Side-chain swaps in a minibinder against lysozyme

The target was lysozyme from Enterobacteriaceae.

Target sequence: MPHISSRFSSACIAFIKQWQGLSLEKYRDRQGNWVIGYGHMLTPDETLTFITPDQAEAFLLDDLNSCDILLQNCLPELNDRFQRETLIALMFSIGHQRFLSLINTGDISQPEISGLRI

Starting binder sequence: MSFFLSEEEIEEIKKIASAYLRPLAEEILKNIRERFKGISEEEYEKIKKSVDKEMDETEDEVIEILEKKRR

Folding the sequences together gives this model.
């Protein structure tokens, strides 16, 4: 797997951290989902209650990679870095399900997108 | 439901896009001043206008991308 920091600008990472805030203990969001770290949504079989700052970073980087895969599937022609990172920022802000509802996703195969907040 | 983004959706998207793009523009401009210490105020203002225009265009382009894909 390529080094994830080379795929995303420091500005994008900083925005998401600022927008999401950090929680080292899981909490319920307004939708009733368990959330931890920098907006990472826990799956039903994850039993985590507390994480370290390093684990929060690891979840964030995994979630960024998932957003990038989603954009590649939905918008394969999009190569402009500012446009891509703006759409990633949007996806983290509103959640992947709301993002997908803004566009017609048709037959596009979705990768497994655990961790992305609604 | 609709093939086009609602006015409310556009405003929300622009707000989020701007919250990312404005600090990015400020960081770019700060780096320009640090790298080019002899730059005149007039030259700096030209660069600032260009960077701000690029951010404004990116906001509009993101809306356009989403509307084309929604269709």
């Amino acid at each position: 797997m390529p080094h994830i920091s080379s795929r995303f600008s420091s500005a994008c990472i900083a925005f998401i951290k600022q927008w999401q805030g950090l929680s080292l203990e899981k909490y319920r969001d307004r939708q009733g989902n368990w959330v931890i770290g920098y907006g990472h949504m826990l799956t039903p079989d994850e039993t985590l209650t507390f994480i370290t700052p390093d684990q929060a970073e690891a979840f964030l980087l995994d979630d960024l990679n998932s957003c990038d895969i989603l954009l590649q599937n939905c918008l394969p022609e999009l190569n402009d870095r500012f446009q891509r990172e703006t759409l990633i920022a949007l996806m983290f802000s509103i959640g992947h399900q709301r993002f997908l509802s803004l566009i017609n996703t048709g037959d596009i195969s979705q990768p497994e997108i655990s961790g992305l907040r609604i | 439901m609709s093939f086009f983004l609602s006015e409310e959706e556009i405003e929300e998207i622009k707000k989020i896009a701007s919250a990312y793009l404005r600090p990015l523009a400020e960081e770019i401009l700060k780096n320009i001043r640090e790298r080019f210490k002899g730059i005149s105020e007039e030259e700096y203002e030209k660069i600032k206008k260009s960077v701000d225009k690029e951010m404004d265009e990116t906001e509009d382009e993101v809306i356009e991308i989403l509307e084309k894909k929604r269709r």

All structures and binding effects described here came from computation, and none was measured.

The first variant combined I16M, E54D, K69G and R71K. In the binder's first helix, I16 rested against target L90 and S93. In its second, E54 touched target F82, and K69 lay against target C74, L75 and I103 while hydrogen bonding to the C74 backbone. The terminal R71 had no steady partner. The variant was predicted to be strongly affinity-reducing, so the starting design remained the template. No reliable placement emerged. Glycine would remove the contacts of the lysine side chain and might loosen the helix, but any of the swaps could have contributed.

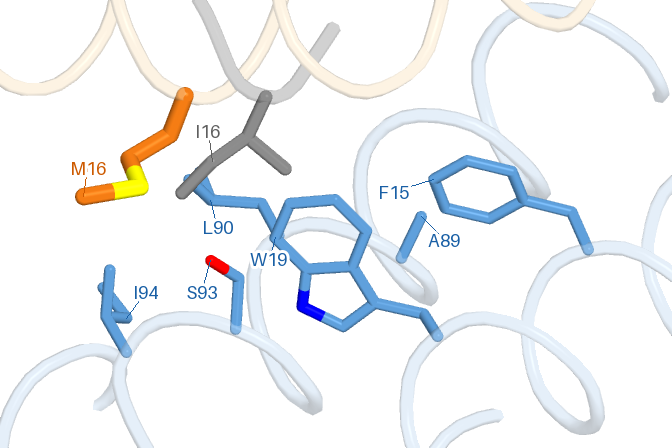
I16M beside target W19, L90 and S93, with the old side chain gray, the new one orange and target residues blue. Each close-up shows one of several predicted models, with close polar atoms joined by dashes; the description keeps to bonds found in a majority of the models.

Next came K15R, A17V, S18G and V62A. In the first helix, K15 and S18 had no steady target contact and A17 only grazed target T86, while V62 in the second sat against target T86 and L87. The model estimated that these swaps boosted binding, and the variant became the template. V17 now settled against T86, and A62 merely brushed target Q83 and L87. Binder L21 reached target F82, and binder T58 gained contact with T86 and a backbone hydrogen bond to Q83, although binder Y20 lost its hold on target A11 and E85. Moving bulk from one helix to the other may have seated the binder better around T86, but no swap was tested separately.

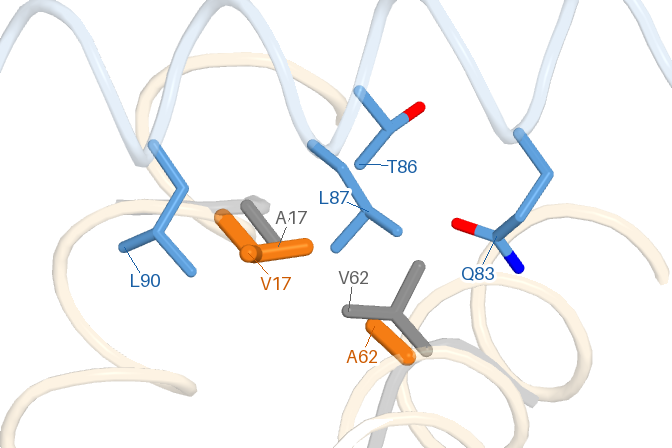
V62A and A17V with target Q83, T86, L87 and L90.

P23I was then paired with T58I. P23, in the first helix, had no steady partner, whereas T58 touched target F82 and T86 and made the backbone bond to Q83. The pair was predicted to strengthen binding greatly and was carried into the template. I23 lay across target A11, A14 and F15, and I58 kept the Q83 bond and the T86 contact. Binder A19 gained target F15 and W19, and Y20 regained A11. Binder positions 21, 55 and 58 lost F82, and K69 stopped resting against C74. Replacing proline plausibly regularized the helix while covering a hydrophobic patch, though the less polar side chain at 58 may also have helped.

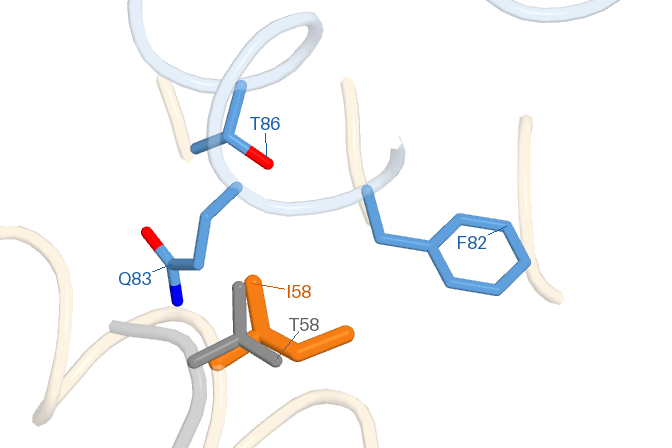
T58I with target F82, Q83 and T86.

Another variant carried L5F, A19L, E61Q and L66S. L5, in the binder's opening loop, touched target L102, and A19 faced target F15 and W19. In the second helix, E61 hydrogen bonded to target Q83 and L66 nestled among target L87, F99 and I103. If the binder took on these swaps, its engagement was expected to be severely impaired, so the template stood. The complex could not be modelled with confidence. Leucine might have crowded the aromatic rings facing position 19, and serine would be a poor filler for the hydrophobic site at 66.

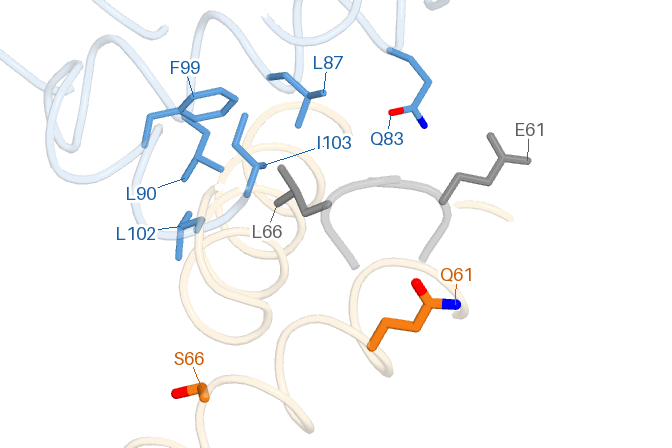
L66S and E61Q, laid onto the earlier design's pose, with target Q83, L87, F99 and I103.

I13M and I16F changed neighboring turns of the first helix, where I13 touched target L90 and L102 and I16 touched target W19, L90 and S93. In silico, the pair lowered affinity sharply, and it was dropped. There was no dependable bound structure to inspect. Both replacements were hydrophobic, which suggested that the surface around L90 was sensitive to shape and suited compact, branched isoleucine in at least one of these positions.

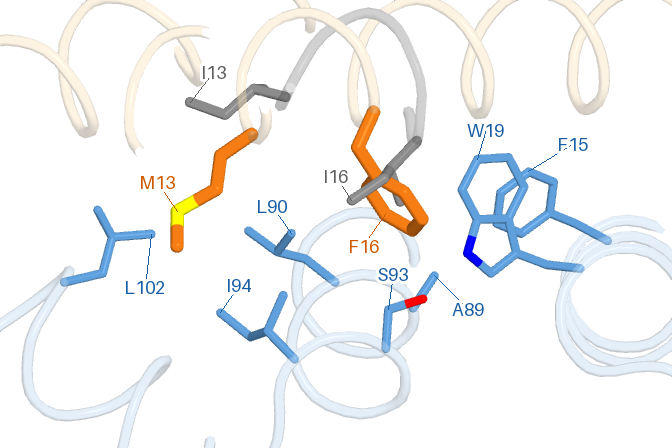
I16F and I13M with target W19, L90, S93 and L102.

Farther along that helix came L24M and E27T. L24 touched target A11 and F82, while E27 lay against target S10 and A11, hydrogen bonding to S10 and the A11 backbone. Applied to the template, the swaps heavily disfavored predicted binding and were not kept. The binder's position became uncertain. Threonine was probably too short to reach the start of the target helix as glutamate had, although the more flexible methionine could have shared the blame.

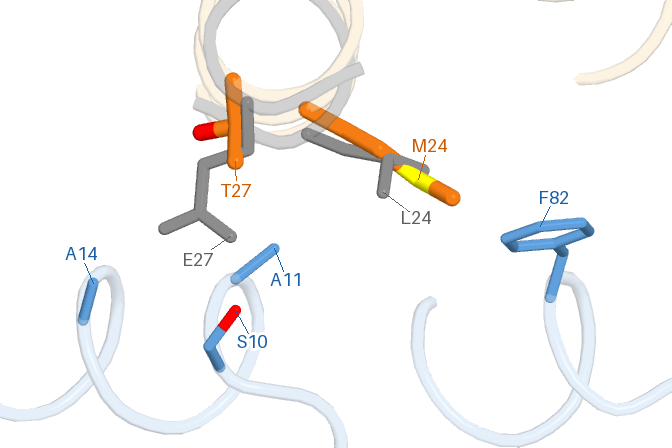
L24M and E27T, laid onto the earlier design's pose, with target S10, A11, A14 and F82.

I10V trimmed a first-helix residue that had no steady target contact. The prediction classed it as strongly affinity-reducing, and I10 stayed. Valine made no steady contact either, and the only loss was between binder I23 and target A14. That hardly explained so large an effect. Isoleucine may have supported the binder's own fold.

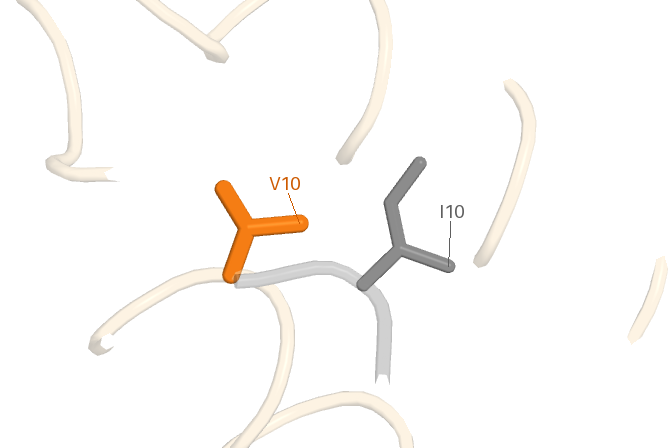
I10V, with the old binder laid onto the new pose and no target residue close enough to draw.

E11R reversed the charge at the next position, which also lacked a target partner. The model estimated that binding was essentially unchanged, and the template kept E11. Arginine found no partner either, so the charge here probably mattered little to the interface.

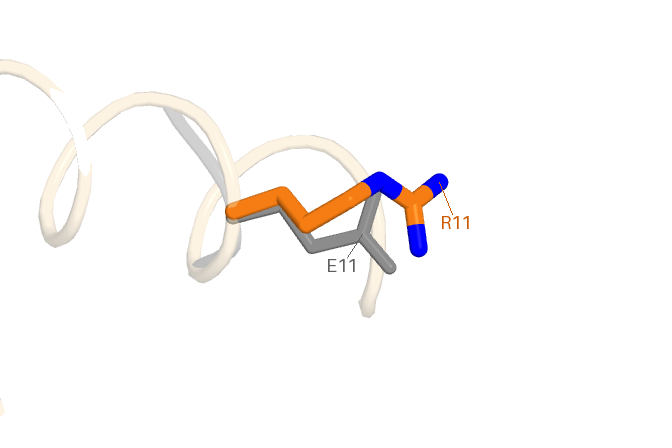
E11R, with no target residue close enough to draw.

K37P altered the loop between the binder's helices, where lysine made no lasting contact with the target. The swap left predicted binding about the same and was not adopted. Proline also stayed clear of the target, and the loop presumably accommodated its restricted backbone.

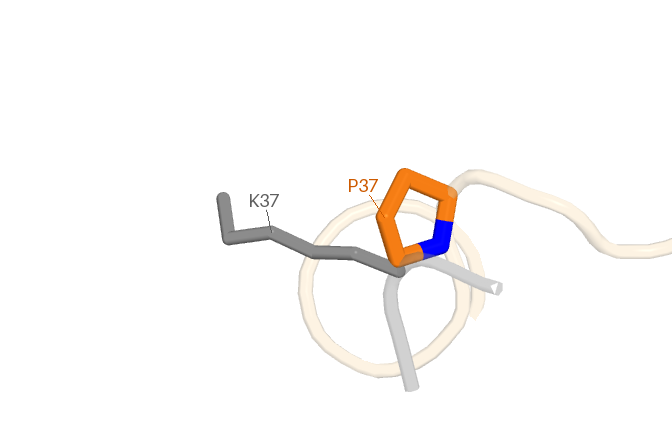
K37P, with no target residue within drawing distance.

I16K replaced the isoleucine lying against target W19, L90 and S93. With this swap, the binder's engagement was expected to be badly impaired, and the template was retained. No convincing bound arrangement was found, probably because burying a charge beside tryptophan and leucine is costly. Unlike the methionine and phenylalanine variants, this one isolated position 16, and all three were consistent with a preference for a compact hydrophobic side chain.

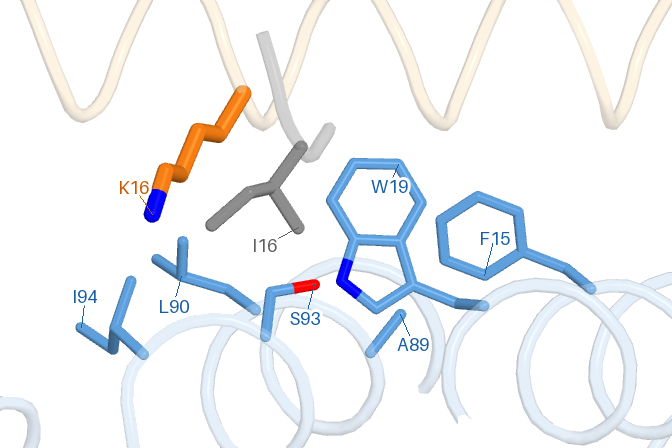
I16K with target F15, W19, L90 and S93.

L5F was then tried alone, at the loop leucine touching target L102. In silico, it did not appreciably alter affinity, and L5 stayed. Phenylalanine kept the L102 contact, although binder E9 lost its own. This edge position apparently had room for a ring, so the predicted loss in the earlier variant containing L5F more likely involved A19L, E61Q or L66S.

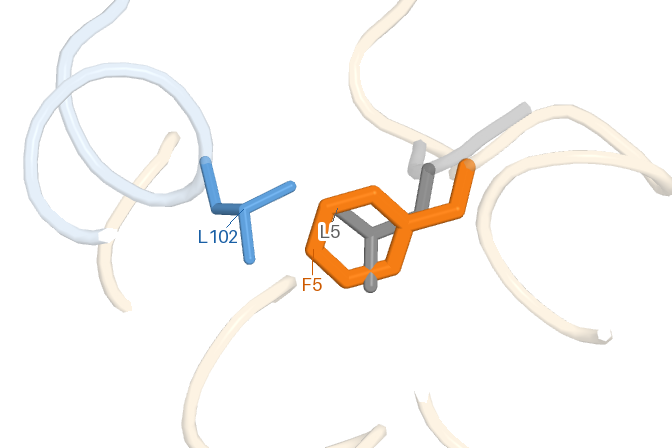
L5F with target L102.

D52Y put an aromatic ring in the second helix, in place of an aspartate without a steady target partner. Applied to the template, it favored predicted binding and was carried forward. Tyrosine made no steady contact either, so the interface did not explain the gain. Aspartate is a poor helix former, and replacing it may have steadied the binder.

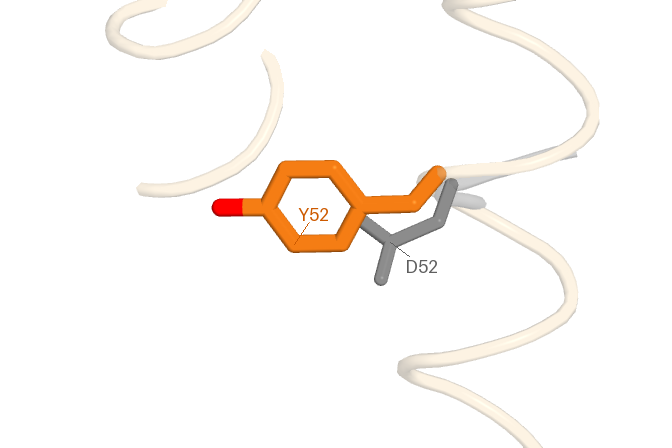
D52Y, with no target residue near enough to show.

R70G removed a side chain at the end of the second helix, where arginine lay along target L102, I103 and N104 and hydrogen bonded to the L102 backbone. The swap was computed to be affinity-reducing, so R70 remained. Glycine made only a backbone-to-backbone hydrogen bond with I103, which apparently could not replace the surface that arginine had covered.

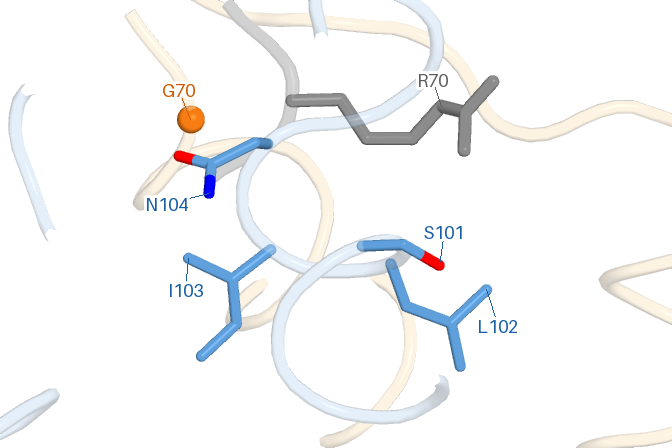
R70G with target S101, L102, I103 and N104.

The next variant combined L5M, E9D, I23E and A62S. Binder L5 and E9 both touched target L102, I23 covered target A11, A14, F15 and Q18, and A62 skimmed target Q83, T86 and L87. The model estimated that binding was greatly diminished, and the template stood. D9 kept L102 and formed a salt bridge with target R98, S62 hydrogen bonded to Q83, and binder V17 and I65 gained target L90 and L78, respectively. However, E23 retained only A11, M5 scarcely reached L102, and binder L66 and R70 lost target L87 and N104, respectively. Putting a charge on the largely hydrophobic patch facing position 23 was a plausible cause, though it was not isolated.

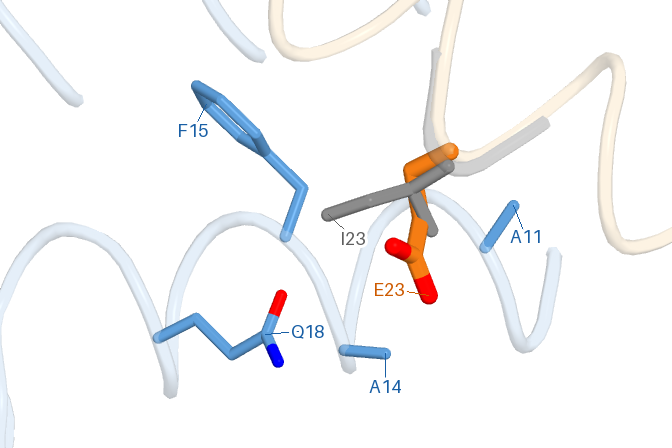
I23E with target A11, A14, F15 and Q18.

E12W, E61N, A62M and K69M came together. Binder E12 formed a salt bridge with target R98, E61 leaned on target Q83, and A62 lightly met target Q83, T86 and L87. K69 bonded to the target's C74 backbone and touched L75 and I103. The set was predicted to weaken binding greatly and was discarded. It gave no trustworthy structure of the complex. The new side chains could supply neither the salt bridge nor lysine's hydrogen bond, and methionine might have overfilled position 62, but these effects could not be separated.

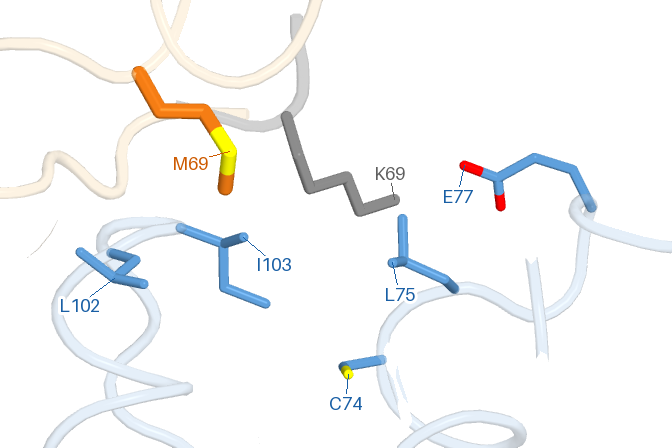
K69M, laid onto the earlier design's pose, with target C74, L75 and I103.

I23Y was paired with R70L. I23 sat against target A11, A14, F15 and Q18, while R70 ran along target L102 to N104 and bonded to the L102 backbone. If the binder took on both swaps, its engagement was expected to suffer severely, so neither was kept. The binding geometry was left unresolved. Tyrosine may have been too bulky for the patch that isoleucine fitted, and leucine, like glycine before it, lacked arginine's reach and hydrogen-bonding group.

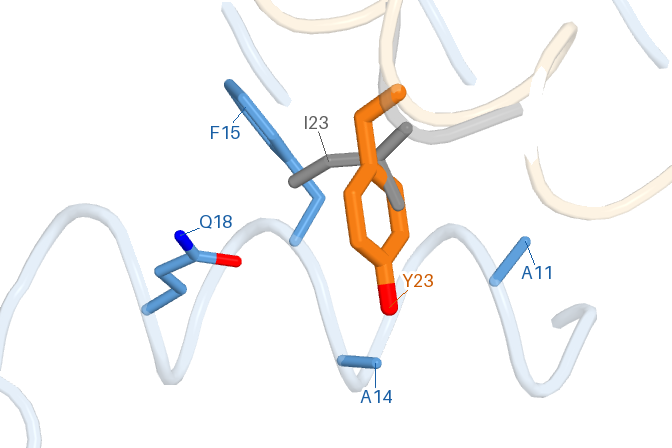
I23Y with target A11, A14, F15 and Q18.

E27Q changed only the glutamate that hydrogen bonded to target S10 and the A11 backbone. In silico, it lowered affinity steeply, and E27 stayed. The variant could not be placed reliably. Glutamine has nearly the same reach as glutamate, so the negative charge probably mattered. A carboxylate suits the exposed backbone amides at the start of a helix, an explanation that also fitted the earlier variant containing E27T.

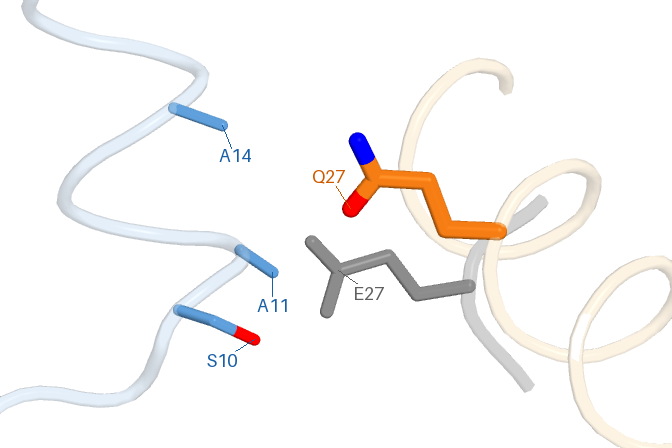
E27Q, laid onto the earlier design's pose, with target S10, A11 and A14.

The best design overall carried K15R, A17V, S18G, P23I, D52Y, T58I and V62A. It was predicted to bind far better than the starting design, and its interface was modelled with confidence.

Final binder sequence: MSFFLSEEEIEEIKRIVGAYLRILAEEILKNIRERFKGISEEEYEKIKKSVYKEMDEIEDEAIEILEKKRR

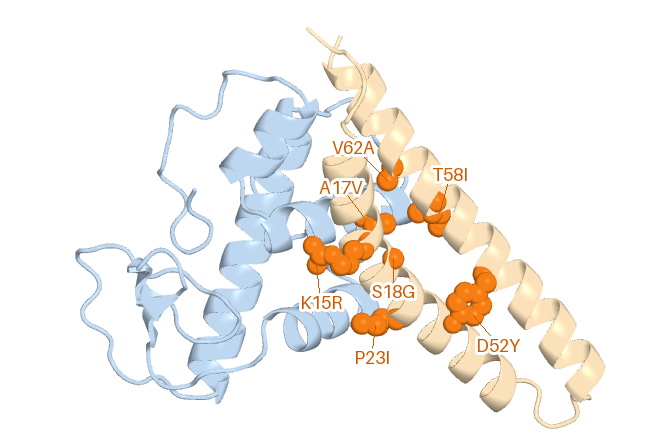
The whole final complex, with the target pale blue, the binder pale orange and side chains that differ from the start as orange spheres.

Taken together, the predictions favored a binder with closely fitting hydrophobic side chains along its first helix: I13 and I16 around target L90, V17 on target T86, a small A19 against target F15 and W19, and Y20, I23 and L24 around target A11. The second helix added I58 on target T86, a small A62, I65 against target L75 and Q83, and L66 among target L87, F99 and I103. Charged binder residues secured the margins, with E27 at target S10 and A11, E12 at target R98, and K69 and R70 reaching the target backbone at C74 and L102. Single swaps supported I16, E27 and R70 most directly, while the case for the others rested on modelled contacts or combined swaps.

The predictions argued against a positive charge at 16, neutralizing 27 or stripping the side chain from 70. Less directly, they disfavored a charge at 23, extra bulk at 16, 19, 23 or 62, and a small polar residue at 66. Positions 5, 11 and 37 tolerated the single swaps tried. Lack of contact did not guarantee such freedom, however, since the predictions also favored isoleucine at 10 and tyrosine at 52.